The starting design is an 81-residue minibinder that lays a four-stranded sheet across strands and loops of its target, the actin-binding protein profilin from Pentapetalae. All structures and binding effects described here are computed estimates, which only experiments could confirm.

Target sequence: MSWQAYVDDHLMCDIDGNRLTAAAILGQDGSVWSQSATFPAFRLEEIAAILKDFDQPGTLAPTGLFLGGTKYMVIQGEAGAVIRGKKGSGGIIVKKTNQALIIGIYDEPLTPGQCNMIVERLGDYLIEQGL

Starting binder: GYISAKNYLYIEKPGYDVAFAYNAKDGSLYAALLDNKTGEIVHIKLKEKEISEDEAKKIVDLMLDYKEKGELDKFKKEMEQ

Predicted structure:
């Protein structure tokens, strides 16, 4: 399966008539392996800050999580594994694998739990594959 | 239990969301307030380094009272000492 197919078919999948707003799979150097057409243009500094929080949990606590210039309130994290953020009725999840970052962005009517399930399930699969 | 750098405490209130997190680098504790009407997110450094879940709930109630009165800047200043 191509990297674009992971985004198009497994992240941007239909969930009761709804989809994630945007999704991407990035290398941990900030390179784009694949992304949805809707994924925001982002700065490498934003990715570096996210990776720093994976390494040193809570470093985003003073400022929030930024992606594409959008600020999210960090609401949950698991050291080295997952960072979850919220903005209004929507949010973001970042799942770290061995080699990649899987990013899902959602808004109503999708719930945080639905977004978490989609992103984390792919992330866990890639980890099982050594990725 | 106490809030650790690994665990975020998240509290939903009508019109607002609040999260607490430690910065693992220096152990400082922050509250983040999301105003769901405006989308505004404000980060507030707390003077406490450790709080219980019950203390966090009391801080949220106080912070929202200040926010509703238009005095959130005063709350931030008081929490910074």
């Amino acid at each position: 399966m191509s990297w674009q197919a992971y985004v198009d078919d497994h992240l941007m999948c239909d969930i009761d008539g709804n989809r994630l707003t945007a999704a991407a799979i990035l290398g941990q150097d900030g390179s784009v392996w694949s992304q949805s057409a809707t994924f925001p243009a982002f700065r490498l500094e934003e990715i570096a800050a996210i990776l720093k929080d994976f390494d040193q949990p809570g470093t985003l606590a003073p400022t929030g999580l930024f992606l594409g210039g959008t600020k999210y309130m960090v609401i949950q994290g698991e050291a080295g594994a997952v960072i979850r953020g919220k903005k209004g009725s929507g949010g973001i999840i970042v799942k770290k694998t061995n080699q990649a970052l899987i990013i899902g962005i959602y808004d109503e009517p999708l719930t945080p739990g639905q977004c978490n399930m989609i992103v984390e399930r792919l992330g866990d699969y890639l980890i099982e594959q050594g990725l | 239990g106490y809030i650790s750098a690994k665990n975020y405490l998240y509290i939903e209130k009508p019109g607002y969301d609040v999260a607490f997190a430690y910065n693992a680098k220096d152990g400082s504790l922050y509250a983040a307030l999301l105003d769901n009407k405006t989308g505004e997110i404000v980060h507030i450094k707390l003077k406490e380094k450790e709080i219980s879940e019950d203390e966090a709930k009391k801080i949220v109630d106080l912070m929202l009272d200040y926010k509703e009165k238009g005095e959130l800047d005063k709350f931030k200043k008081e929490m910074e000492q």

The binder's Ala19, Ala32, Leu34 and Ile41 gather around target Met73. Binder Tyr8 lies along target Val74 to Gly77, binder Asp17 forms a salt bridge with target Lys86, and binder His43 rests against target Pro62 and Thr63. Each round edits the reference, meaning the best binder so far.

## Round 1

Q: On the second strand, Val18 grazes target Met73 and Ala19 packs against it. What do Val18→Phe and Ala19→Ile do?

A: The variant is expected to be a much weaker binder, and no reliable pose emerges. The larger side chains may crowd the sheet against Met73, though neither is tested alone.

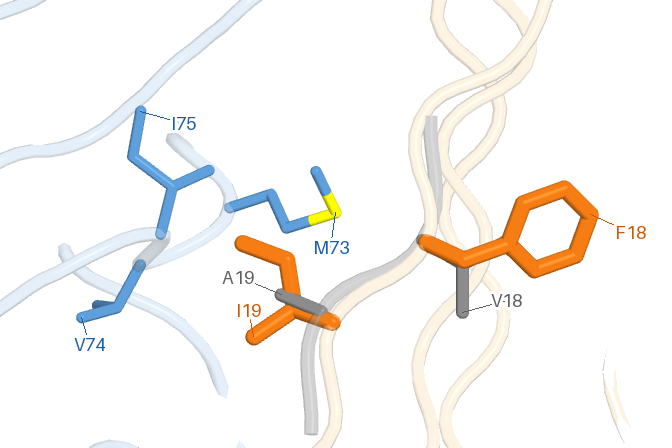
Ala19→Ile and Val18→Phe beside target Met73, Val74 and Ile75, with old side chains gray, new ones orange and target residues blue. Dashes in these pictures mark polar contacts in a single prediction; a bond that most other predictions lack is treated as absent in the text.

## Round 2

Q: Ala19 and Leu34 meet target Met73, Leu34 also reaches target Lys86, and Tyr22 skims target Pro57, Gly58 and Ala61. How do Ala19→Lys, Tyr22→His and Leu34→Arg fare?

A: The result is far inferior by the score and cannot be placed with confidence. Two long, positive side chains probably suit neither the greasy methionine nor the nearby lysine.

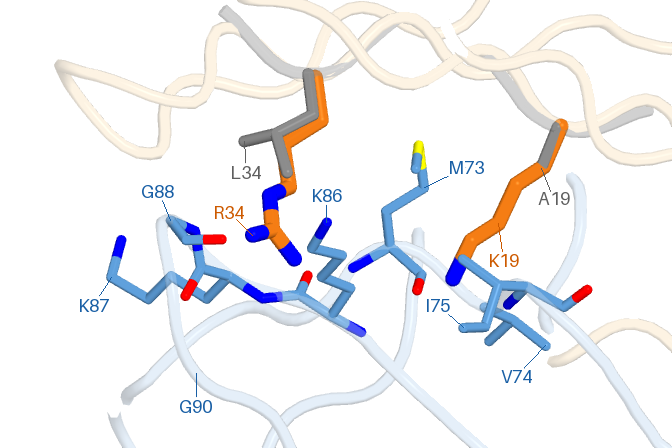
Leu34→Arg and Ala19→Lys near target Met73, Ile75 and Lys86.

## Round 3

Q: In the binder's loops, Lys6 brushes target Gly77 and Ala79, while Ala24 shares a backbone hydrogen bond with target Pro57. What follows from Lys6→Tyr and Ala24→Glu?

A: Much weaker binding is expected, with no dependable pose. The old contacts offer little explanation, since one is marginal and the other needs no particular side chain.

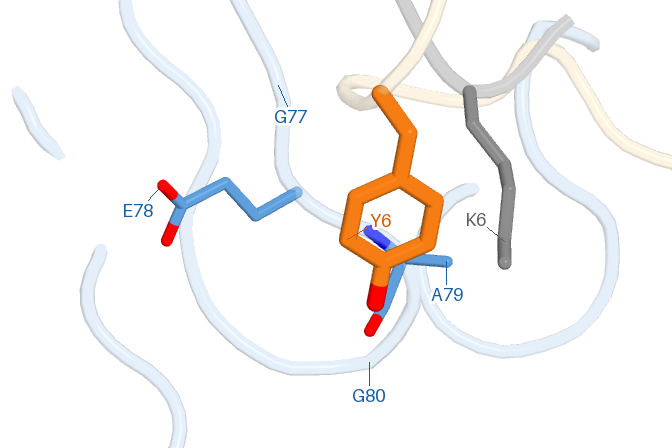
Lys6→Tyr beside target Gly77, Glu78 and Ala79.

## Round 4

Q: Tyr8, on the first strand, covers target Val74 to Gly77, and Lys25 sits near the like charge of target Lys52. What about Tyr8→Leu with Lys25→Gln?

A: By the score this pair is far inferior, and its placement is uncertain. Removing a repulsion should do little harm, so the likelier cost is losing tyrosine's broad ring and hydroxyl.

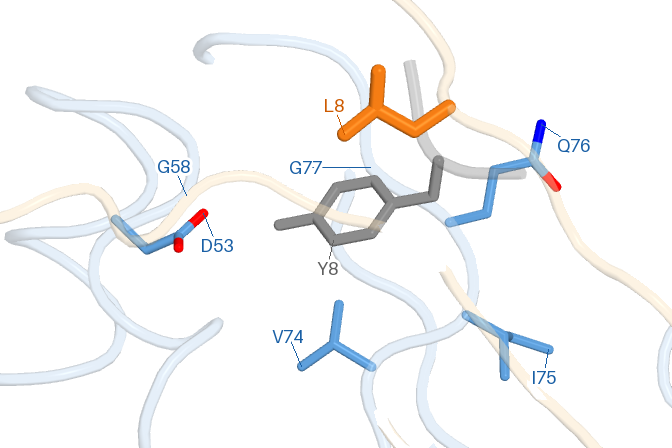
Tyr8→Leu with target Asp53 and Val74 to Gly77.

## Round 5

Q: Tyr22 lightly touches the target around Pro57, Ala24 bonds to that proline's backbone, and Lys25 neighbors target Lys52. Do Tyr22→Gln, Ala24→Ser and Lys25→Arg help or hurt?

A: They give what is expected to be a much weaker binder, without a trustworthy pose. Arginine retains the repulsion, and the polar replacements might unsettle the strand's end, but their effects cannot be separated.

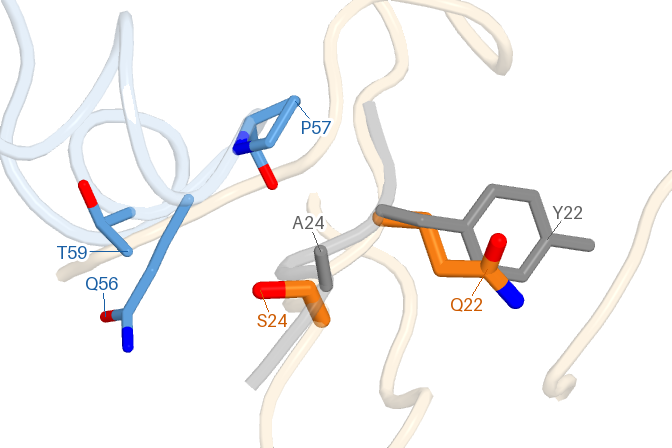
Ala24→Ser and Tyr22→Gln near target Gln56, Pro57 and Thr59.

## Round 6

Q: Tyr10, on the first strand, leans on target Ile75 and hydrogen-bonds to target Lys86, whereas Tyr2 and Gly39 make no lasting contact. What comes of Tyr2→Phe, Tyr10→Trp and Gly39→Asp?

A: This design is expected to be a stronger binder and becomes the reference. Trp10 packs against target Ile75, Gln76 and Lys86, Asp39 just reaches target Lys87 and Gly88, and Phe2 stays clear. The wider ring plausibly repays the lost hydrogen bond, although an acid near lysine may also contribute.

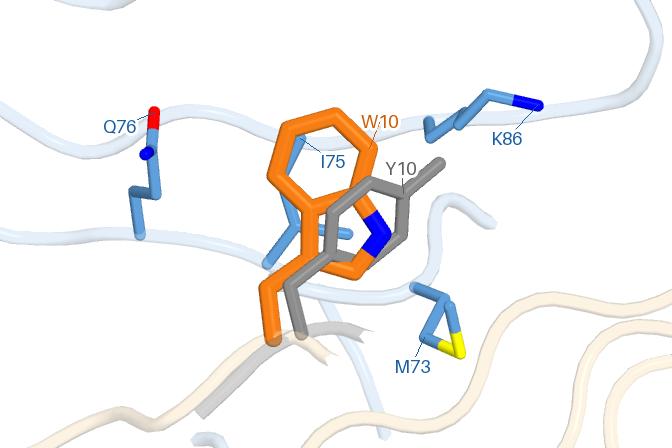
Tyr10→Trp among target Met73, Ile75, Gln76 and Lys86.

## Round 7

Q: Trp10 now spans target Ile75, Gln76 and Lys86, and Val18 still grazes target Met73. How do Trp10→Ser and Val18→Ile compare?

A: The variant is inferior by the score. Its pose shifts: Ser10 scarcely reaches target Lys86, Ile18 only brushes target Met73 and Lys86, and binder Ala19 loses its packing on Met73. Serine seems too small to replace the ring's support.

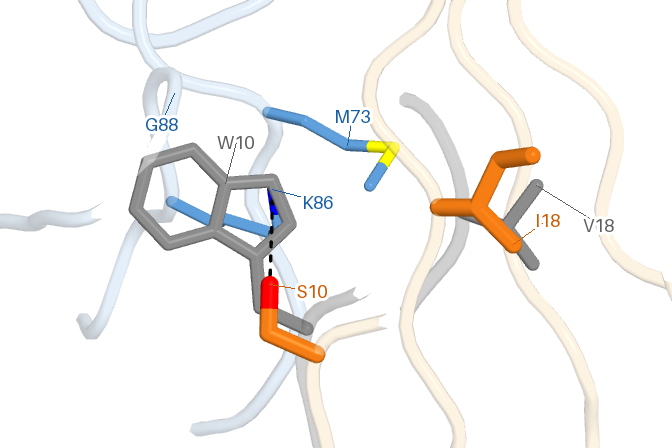
Trp10→Ser and Val18→Ile with target Met73, Lys86 and Gly88.

## Round 8

Q: In the reference, Tyr8 hydrogen-bonds to target Asp53 and lies on target Val74, Gln76 and Gly77. Lys6 skims target Gly77 and Glu78, and Ala21 skims target Ala61. What happens with Lys6→Arg, Tyr8→Glu and Ala21→Ile?

A: A much weaker binder is expected, and no convincing pose is found. Glutamate gives up the ring and would put one acid beside another, a likely contributor.

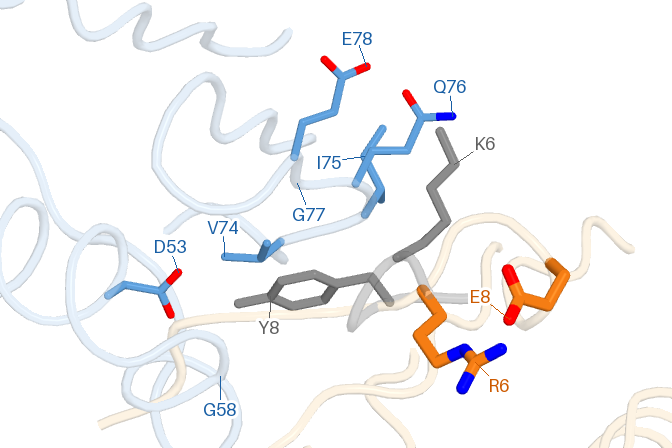
Tyr8→Glu and Lys6→Arg near target Asp53, Val74, Gly77 and Glu78.

## Round 9

Q: His43, on the fourth strand, nestles against target Pro62 and hydrogen-bonds to target Lys71 and the backbone of target Ala61 and Thr63. Lys6 and Ala21 make only glancing contacts. Where do Lys6→Ser, Ala21→Ile and His43→Leu lead?

A: They lead to a design far inferior by the score, with its position unresolved. Leucine's side chain cannot form histidine's hydrogen bonds, which may explain part of the drop.

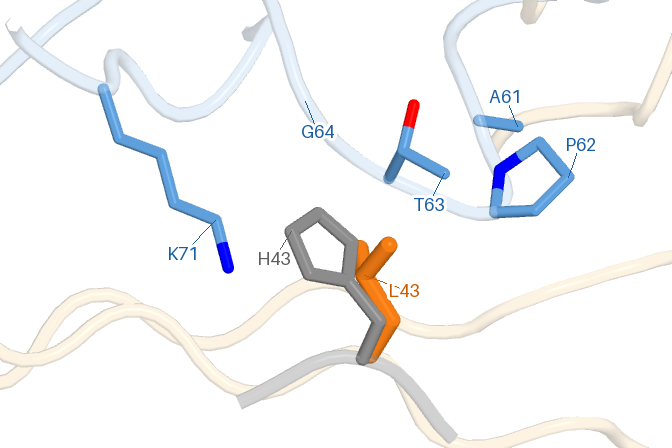
His43→Leu beside target Ala61 to Gly64 and Lys71.

## Round 10

Q: Asp17 pairs with target Lys86, and Ala32, on the third strand, sits against target Met73. What is the effect of Asp17→Val and Ala32→Ile?

A: Binding is expected to be much weaker, and the complex is not reliably modelled. Valine cannot keep the salt bridge, while isoleucine may overfill the space beside Met73. Either could be responsible.

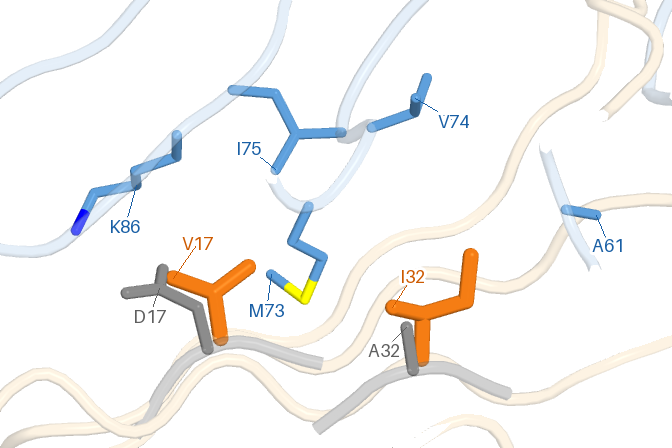
Asp17→Val and Ala32→Ile with target Ala61, Met73 and Lys86.

## Round 11

Q: Trp10 rests on target Ile75, Gln76 and Lys86, while His43 bonds to the target's Ala61, Thr63 and Lys71. How does the design respond to Trp10→Asn and His43→Tyr?

A: It comes out far inferior by the score, lacking a credible pose. Asparagine offers much less packing surface, and tyrosine is probably too long to reproduce histidine's bonds.

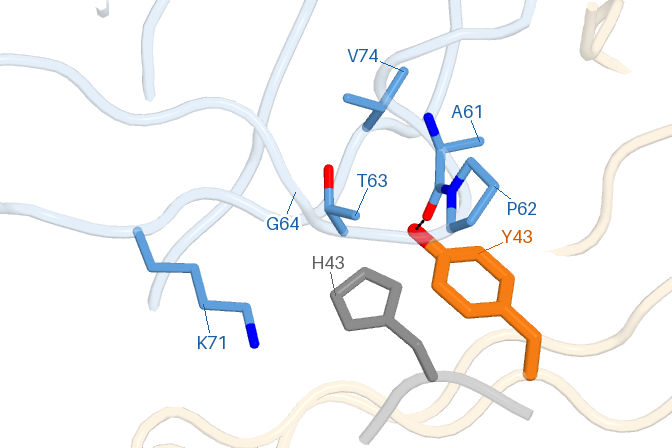
His43→Tyr near target Pro62, Thr63 and Lys71.

## Round 12

Q: Tyr8 hydrogen-bonds to target Asp53, the loop residue Asn36 does so to target Lys86, and Lys25 remains near target Lys52. What do Tyr8→Phe, Lys25→Ile and Asn36→Glu bring?

A: The variant is expected to be a much weaker binder, with no secure placement. Phenylalanine keeps the ring but lacks the hydroxyl, suggesting that the bond to Asp53 matters, though the other edits could share the blame.

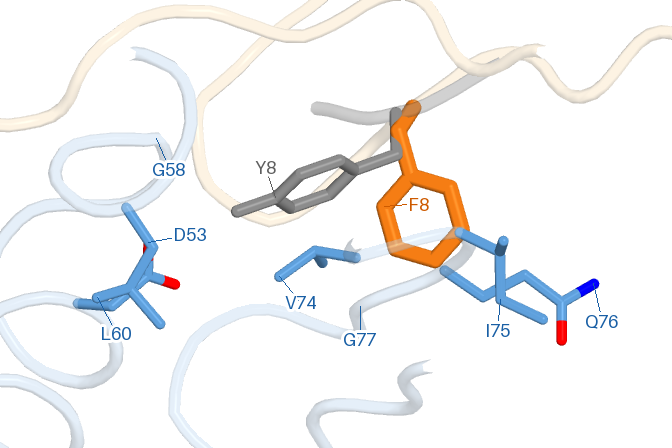
Tyr8→Phe with target Asp53 and Val74 to Gly77.

## Round 13

Q: Asn7, in a loop, presses on target Pro57, and Ala24 now only grazes target Pro57 and Gly58. How do Asn7→Ser and Ala24→Gln turn out?

A: The pair is far inferior by the score and leaves the pose in doubt. The shorter serine may lose its hold on the proline, but a cost from glutamine cannot be excluded.

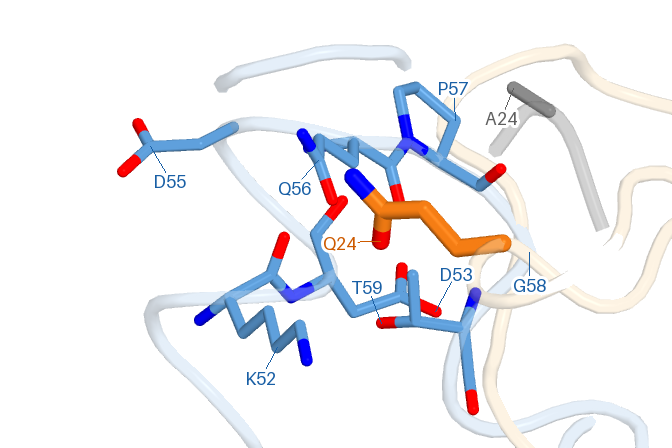
Ala24→Gln near target Gln56, Pro57 and Gly58.

## Round 14

Q: Ala24 lightly meets target Pro57 and Gly58, while Lys57, in the binder's first helix, has no steady partner on profilin. What results from Ala24→Glu and Lys57→Tyr?

A: The design is superior by the score, and both edits enter the reference. Glu24 packs against target Pro57 and restores the backbone hydrogen bond. Binder Ala21 gains packing on target Ala61, as does binder Lys25 on target Lys52 and Gln56. The loop appears better seated, although Tyr57 could act indirectly. Glu24 also appeared in round 3, so that loss may reflect Lys6→Tyr or the different background.

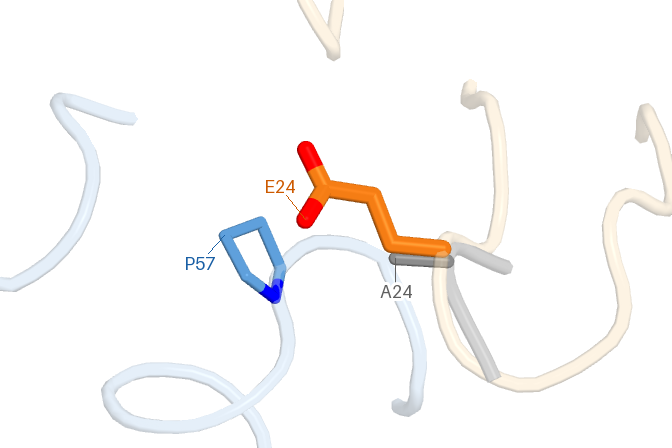
Ala24→Glu beside target Pro57.

## Round 15

Q: Ala32 abuts target Met73, and His43 keeps its bonds to target Ala61, Thr63 and Lys71. What happens under Ala32→Tyr and His43→Tyr?

A: This is expected to be a much weaker binder, and no clear pose results. Both rings probably demand more room than these closely fitted sites offer, in keeping with rounds 10 and 11.

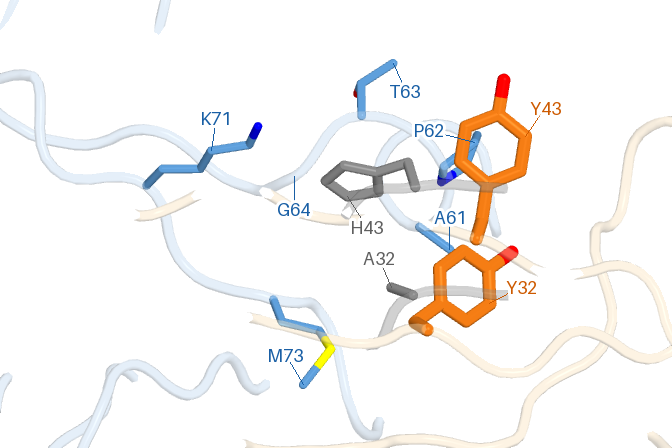
His43→Tyr and Ala32→Tyr with target Pro62, Thr63, Lys71 and Met73.

## Round 16

Q: Tyr22, on the second strand, skims target Pro57 and Gly58, and Leu64, in the binder's first helix, makes no sustained contact. How do Tyr22→Leu and Leu64→Ile perform?

A: A stronger binder is expected, and it becomes the reference. Leu22 touches the same target residues just as lightly, and Ile64 stays off the interface. Binder Ala21 and Lys25 even lose their packing on target Ala61 and Lys52, respectively, so the contacts do not explain the gain.

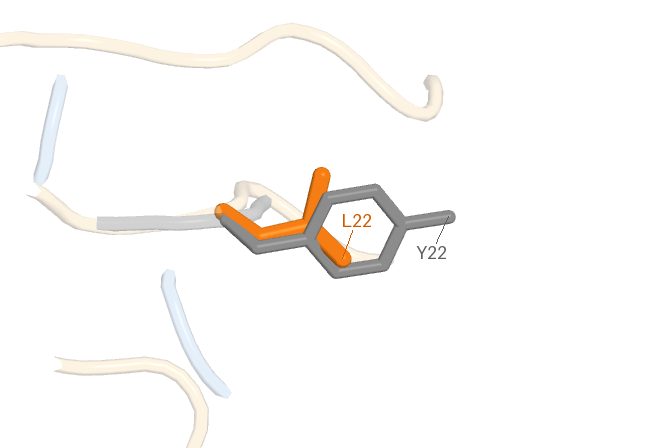
Tyr22→Leu, with no target residue near enough to be drawn.

## Round 17

Q: Asn7 now just brushes target Pro57, and Leu22 brushes target Pro57 and Gly58. What do Asn7→Ser and Leu22→Met change?

A: By the score the variant is far inferior, with no reliable pose, so the reference stands. Such faint contacts hardly account for the loss. Asn7→Ser also featured in round 13, hinting that asparagine helps shape its loop, but it is never tested alone.

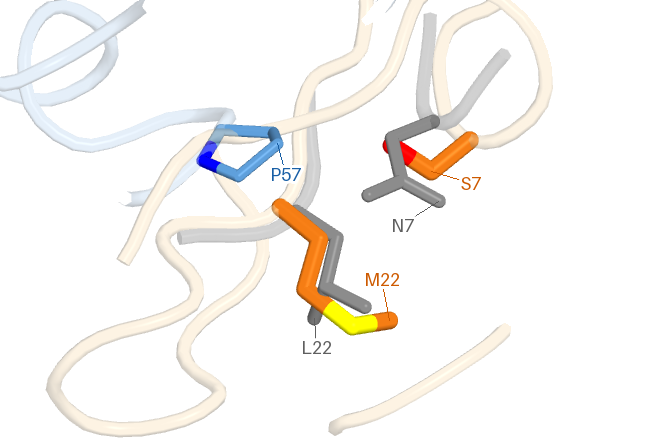
Asn7→Ser and Leu22→Met near target Pro57.

## What profilin asks of a binder

The best design comes from round 16 and is far superior to the start by the score, with a confidently predicted interface. It carries Tyr2→Phe, Tyr10→Trp, Tyr22→Leu, Ala24→Glu, Gly39→Asp, Lys57→Tyr and Leu64→Ile.

Final binder: GFISAKNYLWIEKPGYDVAFALNEKDGSLYAALLDNKTDEIVHIKLKEKEISEDEAYKIVDLMIDYKEKGELDKFKKEMEQ

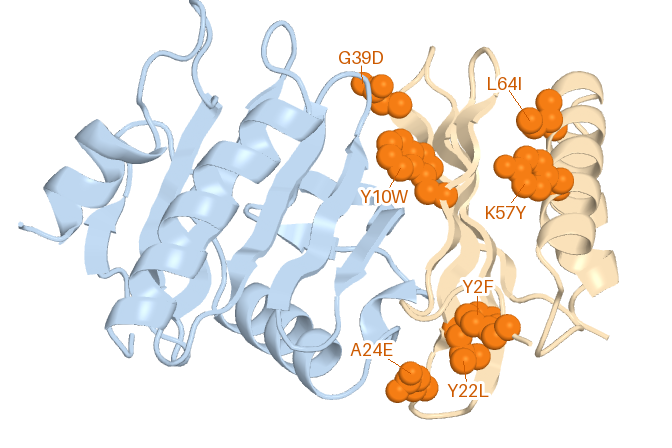
The final complex, with the target pale blue, the binder pale orange and side chains that differ from the start as orange spheres.

Because edits always come in groups, preferences at single positions are inferences. The predictions favor a nonpolar patch around target Met73, with small alanines at binder positions 19 and 32 alongside Leu34 and Ile41, whose backbone bonds to target Lys71. Along target Val74 to Gly77 they favor aromatics: tyrosine at binder position 8, able to bond to target Asp53, and tryptophan at 10.

Around this center, they favor binder Asp17 opposite target Lys86, binder Tyr30 and a hydrogen-bonding His43 by target Pro62, and binder Glu24 against target Pro57, with Asn7 retained. They disfavor added bulk or positive charge beside target Met73, small polar residues at binder position 10, and replacements that give up the hydrogen bonds of binder Tyr8 or His43.